Researcher: The target is carbohydrate deacetylase: MPQPRLMLVITGDDFGYCPRRNQGIVDCFLAGGISNVSLLVNGSAAKEAADLAKRHQIPIGLHANLSEGTPVGQNLQQASTLINPQGFFLGKKGIRQALERGQLSMNQVELELRAQVRRFMALTGHLPHHMDGHQHVHVLPDIREVFAQVLSDLRIPYTRVPMEPGLHSCTWLPAHLQSFYMQVEKDALNSVPVFKHYGIRLMFPDVESLE

The starting minibinder is: MTVEEAAEMIRRRNSRITKLRIASLDVRRRGNVIRANVSFADPPDTRPLVSFPTKRPDGSESLSIRRAD

Folding the sequences together gives this model.
């Protein structure tokens, strides 16, 4: 019996951020508003989120976070290039500035990414089917190579690339936001051949004919 | 269904289900597949939603909606 030929794949991001977000996202999944979720393993409610995903059989991937909150890696929480003196990640602008200034250790980025995958497995019982970066940090120069190597080594087959090429025509945006998103688009385009080289696929949901 | 129609459907459907506010919504269409990413913010988030559509030379379309600062 033929059914819709158009397929909607709707991801709810930031699962695990807090209990209110968790419940709202679960409600959306159960009512058909979203079809899968992306987990912040360093979110304050990550354990609850993982339990909810198991309970409701919610498809779940990893939303790796190098920019907000605190590292998962034990040795990275005390003194590392990933954190400020207060022990928090540097923020979306701070991580980009540290990278530009050559102040971000790629060895420490790798250790943290691997730690977040281990925490994902501890919380969910399986490897993530897909993995991307909170605030698009996974497409940044140097980081994208480390990210690709980690996914390849761990056989995580899919990532997401943020591509918004129409942003240059959005002259009504404040200049700093337009500049920021244009740079995100440039980094995203430059990340594609890196991900291809490591055999990592961009997420492309299958088209399905159903009743 | 256009990316604009899909975004409106996703926004309306999720707004009827949860009291969370949509913080961002990215919608892309390639062939018969529409992919969307939605993130939420706790209320009250009264920042206006802004949108920026894109049509690529290869015919693919996308729409990004975000809360403005």
């Amino acid at each position: 019996m033929p059914q819709p030929r158009l397929m909607l794949v709707i991801t709810g991001d930031d699962f695990g951020y807090c209990p209110r977000r968790n419940q709202g996202i679960v409600d959306c999944f159960l009512a058909g508003g979203i079809s899968n979720v992306s987990l912040l393993v360093n979110g304050s409610a990550a354990k609850e989120a993982a339990d909810l995903a198991k309970r409701h059989q919610i498809p779940i991937g990893l939303h790796a976070n190098l920019s907000e909150g605190t590292p998962v890696g034990q040795n990275l929480q005390q003194a590392s290039t990933l954190i400020n003196p207060q022990g928090f990640f540097l923020g979306k602008k701070g991580i980009r500035q540290a990278l530009e200034r050559g102040q971000l250790s790629m060895n420490q980025v790798e250790l943290e990414l691997r730690a977040q995958v281990r925490r994902f497995m501890a919380l969910t019982g399986h490897l993530p089917h897909h993995m991307d970066g909170h605030q698009h940090v996974h497409v940044l120069p140097d980081i994208r190579e480390v990210f690709a190597q980690v996914l390849s080594d761990l056989r995580i087959p899919y990532t997401r690339v943020p591509m918004e090429p129409g942003l240059h025509s959005c002259t009504w945006l404040p200049a700093h936001l337009q500049s920021f998103y244009m740079q995100v688009e440039k980094d995203a385009l430059n990340s594609v051949p890196v991900f291809k080289h490591y055999g990592i696929r961009l997420m492309f949901p299958d088209v399905e004919s159903l009743e | 269904m256009t990316v604009e129609e899909a975004a409106e459907m996703i926004r309306r459907r999720n707004s009827r289900i949860t009291k969370l506010r949509i913080a961002s919504l990215d919608v892309r269409r390639r062939g018969n597949v529409i992919r969307a990413n939605v993130s939420f913010a706790d209320p009250p988030d009264t920042r206006p939603l802004v949108s920026f559509p894109t049509k690529r030379p290869d015919g693919s379309e996308s729409l990004s909606i975000r809360r403005a600062d």

Modeller: Nothing here is measured: all structures and effects on binding are model predictions.

Researcher: The first design mutates the binder with Phe40Ile and Thr54Ser. Phe40 rests on target Ile25 and hydrogen-bonds through its backbone to Arg21; Thr54 meets target Pro165 and Gly166. What happens?

Modeller: It ranks far worse than the start, with no reliable placement. Both side chains shrink, so lost packing may be responsible.

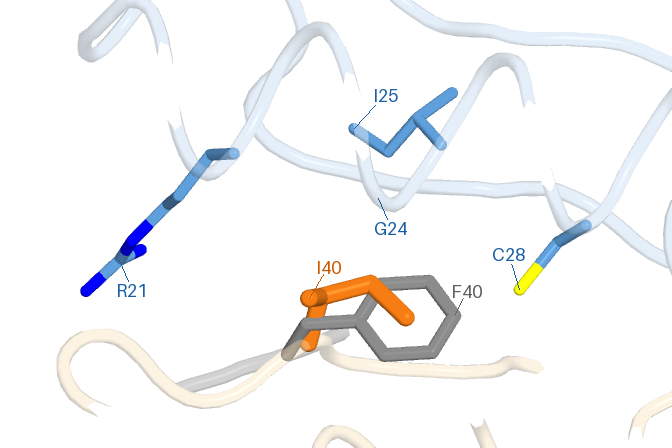
Phe40Ile near target Arg21 and Ile25, with the old side chain gray, the new one orange and target residues blue. In every panel, a dashed line is a polar contact in that particular model; the description keeps to bonds found in a majority of the models.

Researcher: What about Arg29Ala and Ile34Asp? Arg29 grazes target Leu6. Ile34 lies against target Leu6 and Leu8, its backbone pairing with Met7 and Val9.

Modeller: A large predicted loss, and the binding position becomes uncertain. A carboxylate between leucines would probably give up water without finding a polar partner.

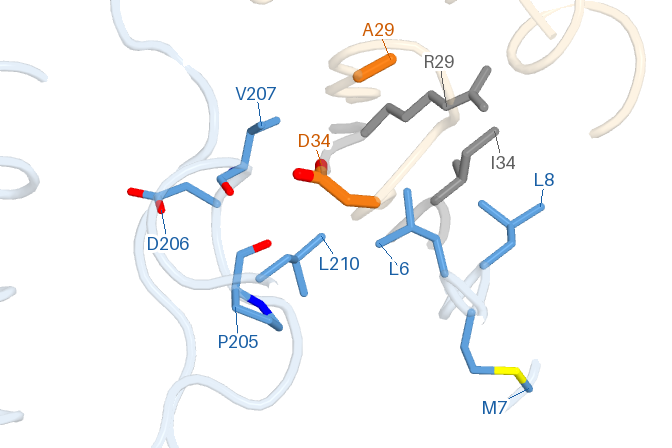
Ile34Asp and Arg29Ala near target Leu6, Met7 and Leu8.

Researcher: Next come Leu20Arg, Arg30Tyr and Val50Met. Leu20 touches target Arg20, Arg21 and Gly24; Arg30 touches target Phe204, and Val50 target Trp172.

Modeller: This comes out far behind in the prediction, without a dependable pose. The new arginine may repel the target's arginines, though the other mutations could contribute.

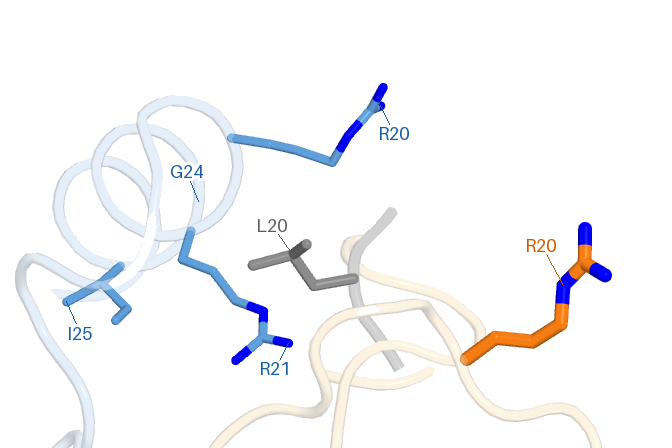
Leu20Arg, overlaid on the earlier pose, near target Arg20 and Arg21.

Researcher: And Thr18Asn, Ile34Lys and Val38Met? Thr18 contacts target Cys28, Ile34 the target's leucines, and Val38 pairs its backbone with target Thr11 and Asp13.

Modeller: It is a much poorer predicted binder, with no settled placement. Both charges at binder position 34 now accompany losses, suggesting a hydrophobic site.

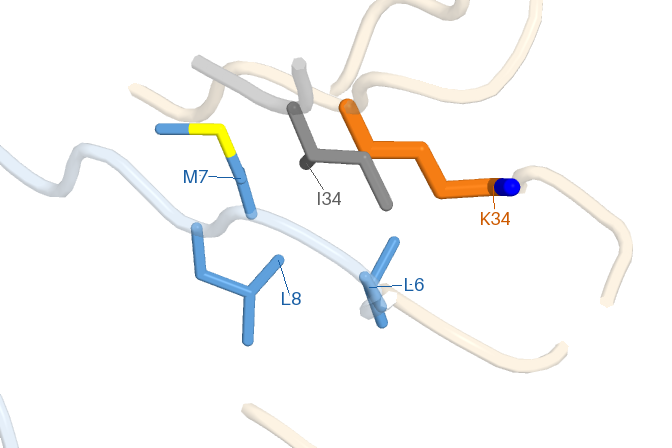
Ile34Lys near target Leu6, Met7 and Leu8.

Researcher: Take Ala36Lys, Ser51Lys and Arg66Phe. Ala36 sits against target Ile10, pairing with Val9 and Thr11. Ser51 brushes target Trp172; Arg66 salt-bridges target Glu164 and touches Tyr181.

Modeller: By the model, it is far less likely to bind, and its position is unclear. Lysine may crowd the paired strands, and phenylalanine cannot keep the salt bridge.

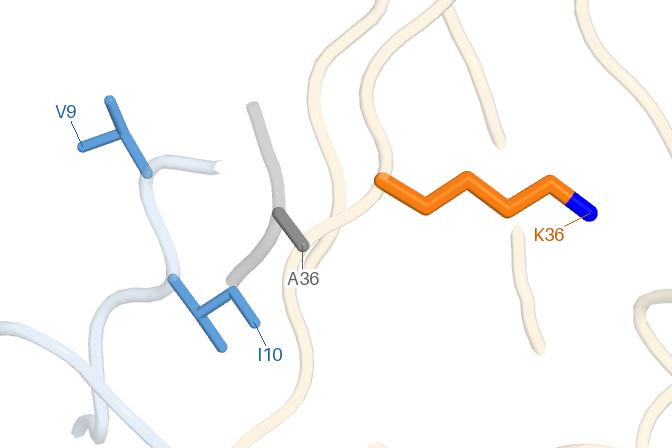
Ala36Lys, overlaid on the earlier pose, near target Val9 and Ile10.

Researcher: How about Ala36Leu with Thr54Ser? Those binder residues contact target Ile10 and Pro165, respectively.

Modeller: It ranks far worse, with no trustworthy pose. Leucine is uncharged, so bulk may be the problem at position 36, although Thr54Ser also appears in an earlier loss.

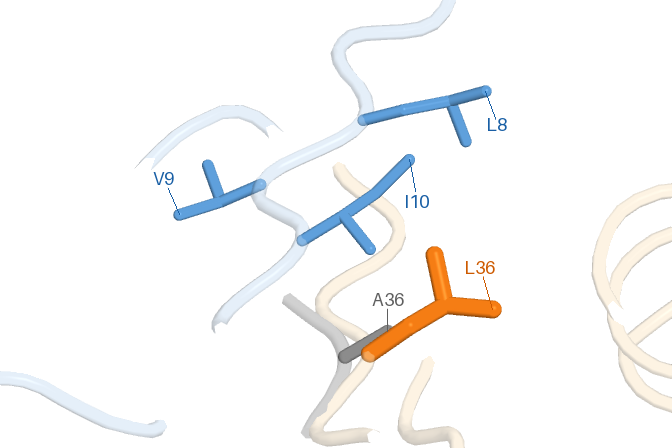
Ala36Leu near target Leu8, Val9 and Ile10.

Researcher: Now Met9Arg, Asp26Thr and Ala41Leu. Met9 grazes target Leu8, Asp26 lies near the like-charged target Glu164, and Ala41 brushes target Arg21.

Modeller: That is a predicted loss, so the start remains the incumbent. Arg9 and Thr26 make no lasting target contact, and Leu41 stays marginal. Removing a repulsion might be expected to help; the contacts don't explain this result.

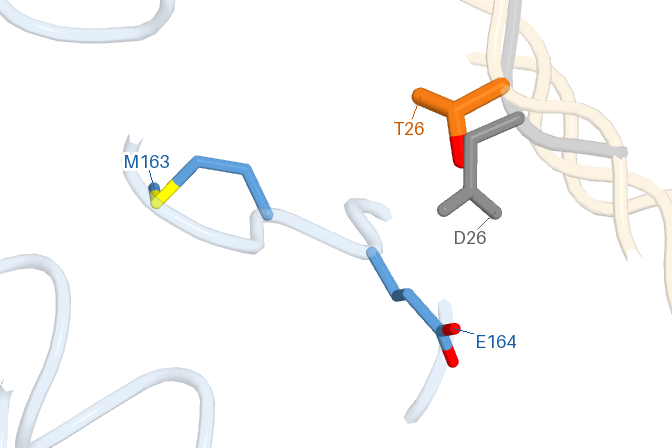
Asp26Thr near target Met163 and Glu164.

Researcher: What of Asn14Phe and Arg28Phe? Asn14 touches target Cys28 and Gly33, hydrogen-bonding to the latter's backbone. Arg28 skims target Arg160 and Val161.

Modeller: This is a better predicted binder and becomes the incumbent, carrying both mutations forward. Phe14 reaches target Ile34 as well as Cys28 and Gly33, while Phe28 meets target Phe204. Added nonpolar burial plausibly outweighs the hydrogen bonds lost by binder positions 13 and 14, but neither mutation is isolated.

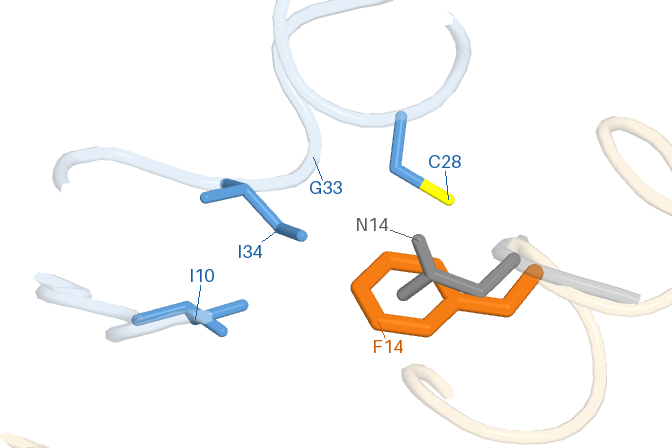
Asn14Phe near target Ile10, Cys28, Gly33 and Ile34.

Researcher: From there, Ile34Ala and Ser39Ala? Binder Ile34 covers target Leu6 and Leu8, while Ser39 lightly contacts target Asp13 and Asp14.

Modeller: It comes out behind the incumbent in the prediction. Ala34 keeps the backbone pairing and target Leu6 but loses Leu8, and Ala39 remains peripheral. Binder Phe28 also leaves target Phe204. Alanine seems too short to fill the site.

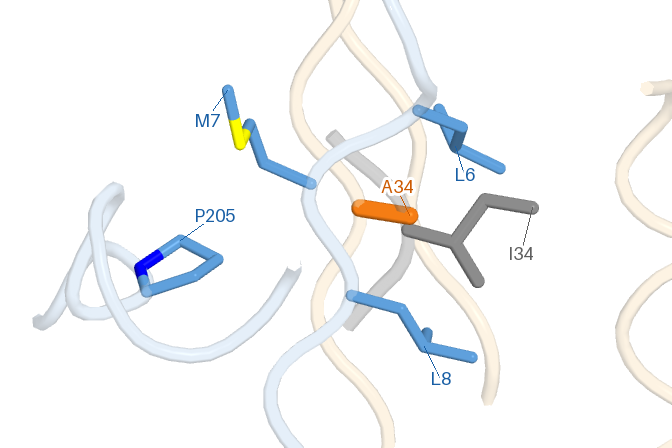
Ile34Ala near target Leu6, Met7 and Leu8.

Researcher: Consider Arg56Met and Arg66Glu. Arg56 lies against target Pro165; Arg66 engages target Glu164 and Tyr181.

Modeller: The pair ranks worse. Met56 retains the proline contact and Glu66 hydrogen-bonds to target Tyr181, but the salt bridge disappears, a plausible cost.

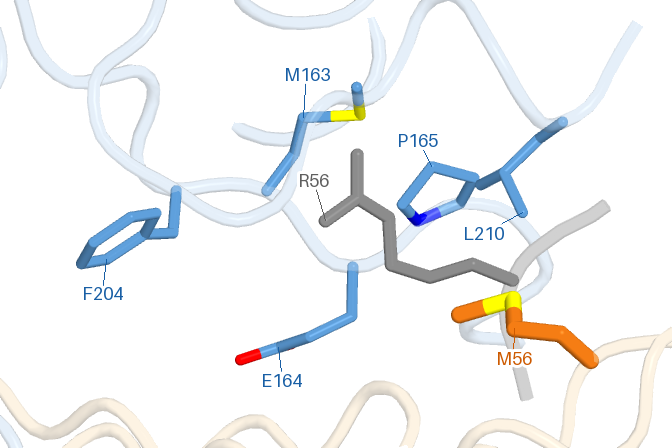
Arg56Met near target Glu164 and Pro165.

Researcher: Then Asn37Asp, Pro53Phe and Thr54Val? Asn37 hydrogen-bonds to target Arg160, Pro53 grazes target Gly166, and Thr54 touches target Pro165.

Modeller: A predicted gain, so all three join the incumbent. Asp37 salt-bridges target Arg160 and touches Met163, despite sitting near Asp13. Val54 rests on target Cys170, while Phe53 only brushes Cys170 and Trp172. Binder Phe52 shifts from target Cys170 to Leu177. Charge pairing and rearranged hydrophobic packing may both help.

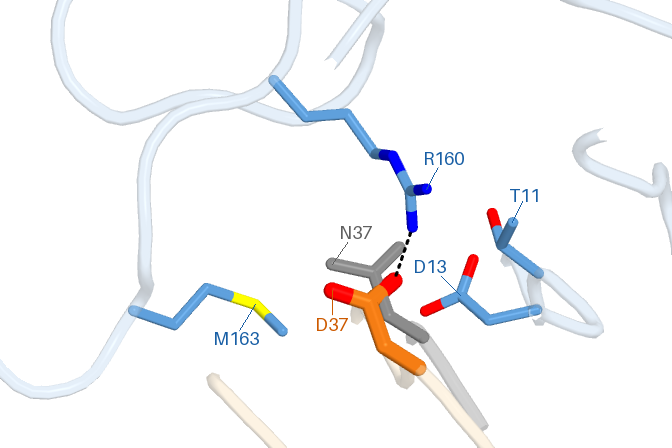
Asn37Asp near target Asp13, Arg160 and Met163.

Researcher: What follows from Arg35His, Ala41Leu and Val54Thr? Arg35 touches target Phe204 near the like-charged Arg160, Ala41 grazes target Arg21, and Val54 meets target Cys170.

Modeller: It is a far poorer predicted binder. His35 contacts target Val9 and Phe204, Leu41 adds little, and Thr54 trades target Cys170 for Pro165 and Gly166. Valine's nonpolar contact may matter, though the mutations are confounded.

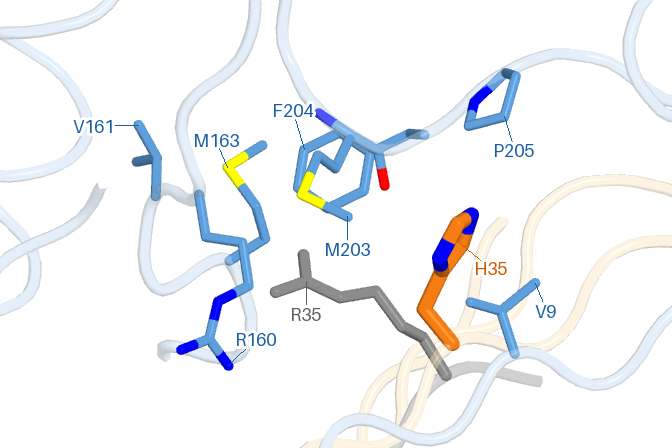
Arg35His near target Val9, Arg160 and Phe204.

Researcher: And Val38Phe with Ser39Arg? Val38 pairs with target Thr11 and Asp13; Ser39 skims target Asp13 and Asp14.

Modeller: The predicted loss is large, and no convincing placement emerges. Arginine might suit those aspartates, but the neighboring ring probably crowds the strand pairing.

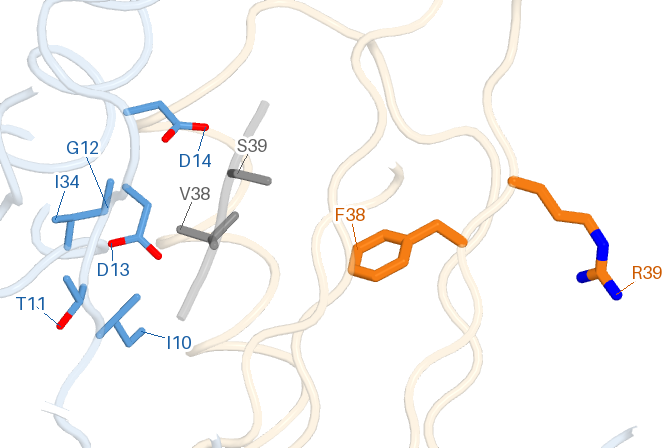
Val38Phe and Ser39Arg, overlaid on the earlier pose, near target Thr11, Asp13 and Asp14.

Researcher: How do Val38Leu and Pro43Phe fare? Val38 makes that same backbone pairing, and Pro43 just reaches target Arg20.

Modeller: They rank far worse, and the binder sits differently. Leu38 has no consistent target contact, while Phe43 lands on target Asp27, Cys28 and Ala31. Valine's compact, strand-favoring shape may be needed, or the new ring may promote another pose.

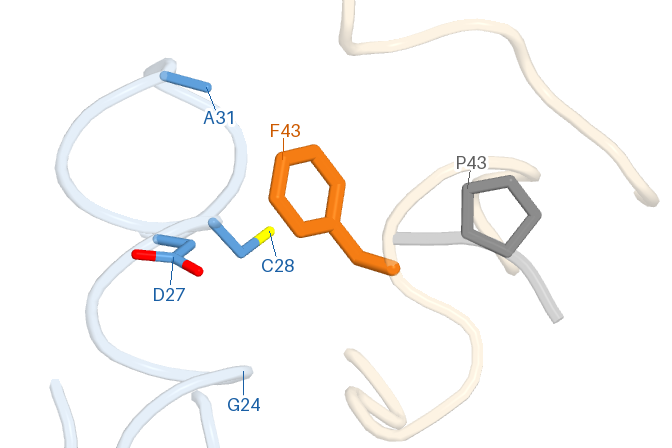
Pro43Phe near target Asp27, Cys28 and Ala31, with the old binder overlaid on the new pose.

Researcher: Suppose Arg35His and Ala41Leu come with Pro43Glu. Arg35 contacts target Phe204; Ala41 and Pro43 graze target Arg21 and Arg20, respectively.

Modeller: By the model, it is less likely to bind. His35 keeps target Phe204, Leu41 remains marginal, and Glu43 finds no stable partner. The loss is smaller than with Val54Thr, hinting that Val54 helps, but the contacts leave its cause unclear.

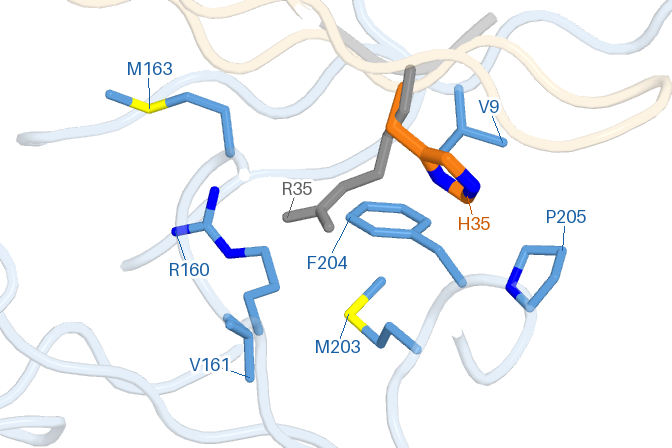
Arg35His near target Arg160 and Phe204.

Researcher: What about Arg35Glu and Arg66Glu? Arg35 sits by target Arg160 and Phe204; Arg66 salt-bridges target Glu164 and hydrogen-bonds to Tyr181.

Modeller: This comes out behind in the prediction. The glutamates keep the contacts with target Phe204 and Tyr181, but Glu35 forms no bridge to Arg160, and Glu66 loses Glu164. That lost charge pair is again a likely contributor.

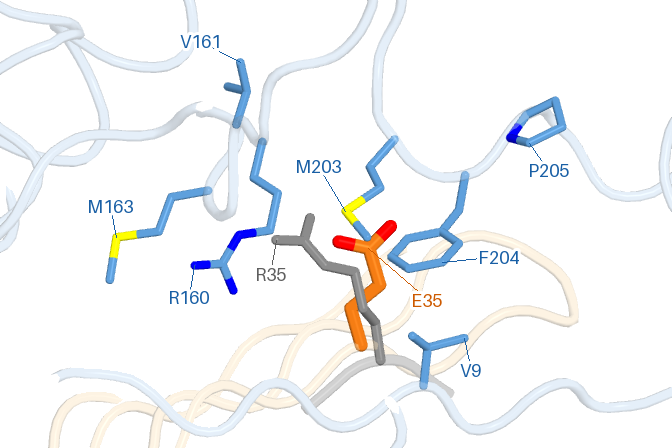
Arg35Glu near target Arg160 and Phe204.

Researcher: And Ser39Arg, Asp42Lys and Phe53Tyr? Ser39 brushes target Asp13 and Asp14. Asp42 touches target Arg20 and salt-bridges Arg21, while Phe53 grazes target Cys170 and Trp172.

Modeller: It ranks far worse and cannot be placed reliably. Lys42 would turn attraction into repulsion, though Ser39Arg, shared with another large loss, is also suspect.

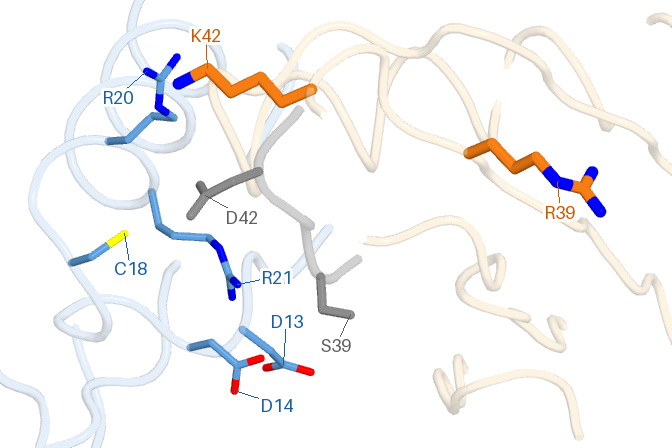
Asp42Lys and Ser39Arg, overlaid on the earlier pose, near target Asp13, Asp14, Arg20 and Arg21.

Researcher: Which design is best overall?

Modeller: The incumbent with Asn14Phe, Arg28Phe, Asn37Asp, Pro53Phe and Thr54Val ranks far better than the start, with a confidently predicted interface. Its sequence is: MTVEEAAEMIRRRFSRITKLRIASLDVFRRGNVIRADVSFADPPDTRPLVSFFVKRPDGSESLSIRRAD

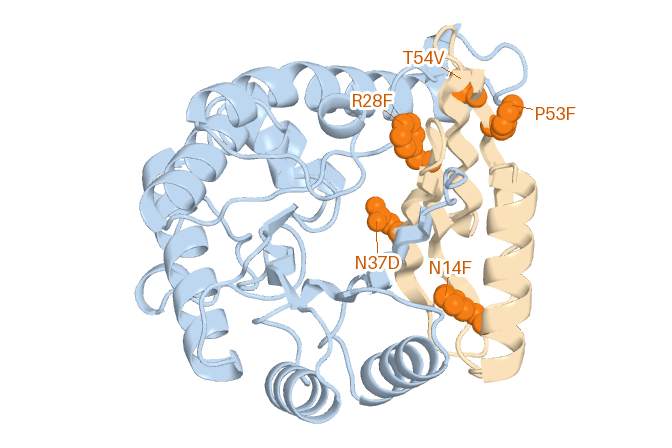
The final complex, target pale blue and binder pale orange, with side chains that differ from the start as orange spheres.

Researcher: What does this target want from a binder?

Modeller: The predictions favor a binder strand, residues 32 to 38, paired with the target's backbone from Met7 to Asp13. Along it they favor hydrophobic Ile34 against the target's leucines, small Ala36 and compact Val38.

Around that strand, they favor nonpolar binder side chains: Phe14 by target Cys28 and Ile34, Phe28 now by target Met163, Phe40 on target Ile25, Phe52 on target Leu177, and Val54 on target Cys170. Charges should be complementary, with Asp37 facing target Arg160, Asp42 facing target Arg21, and Arg66 facing target Glu164.

They disfavor charge at binder position 34, larger residues at 36 and 38, positive residues beside target Arg20 and Arg21, and replacing Arg66. Because mutations always come in groups, each preference remains an inference.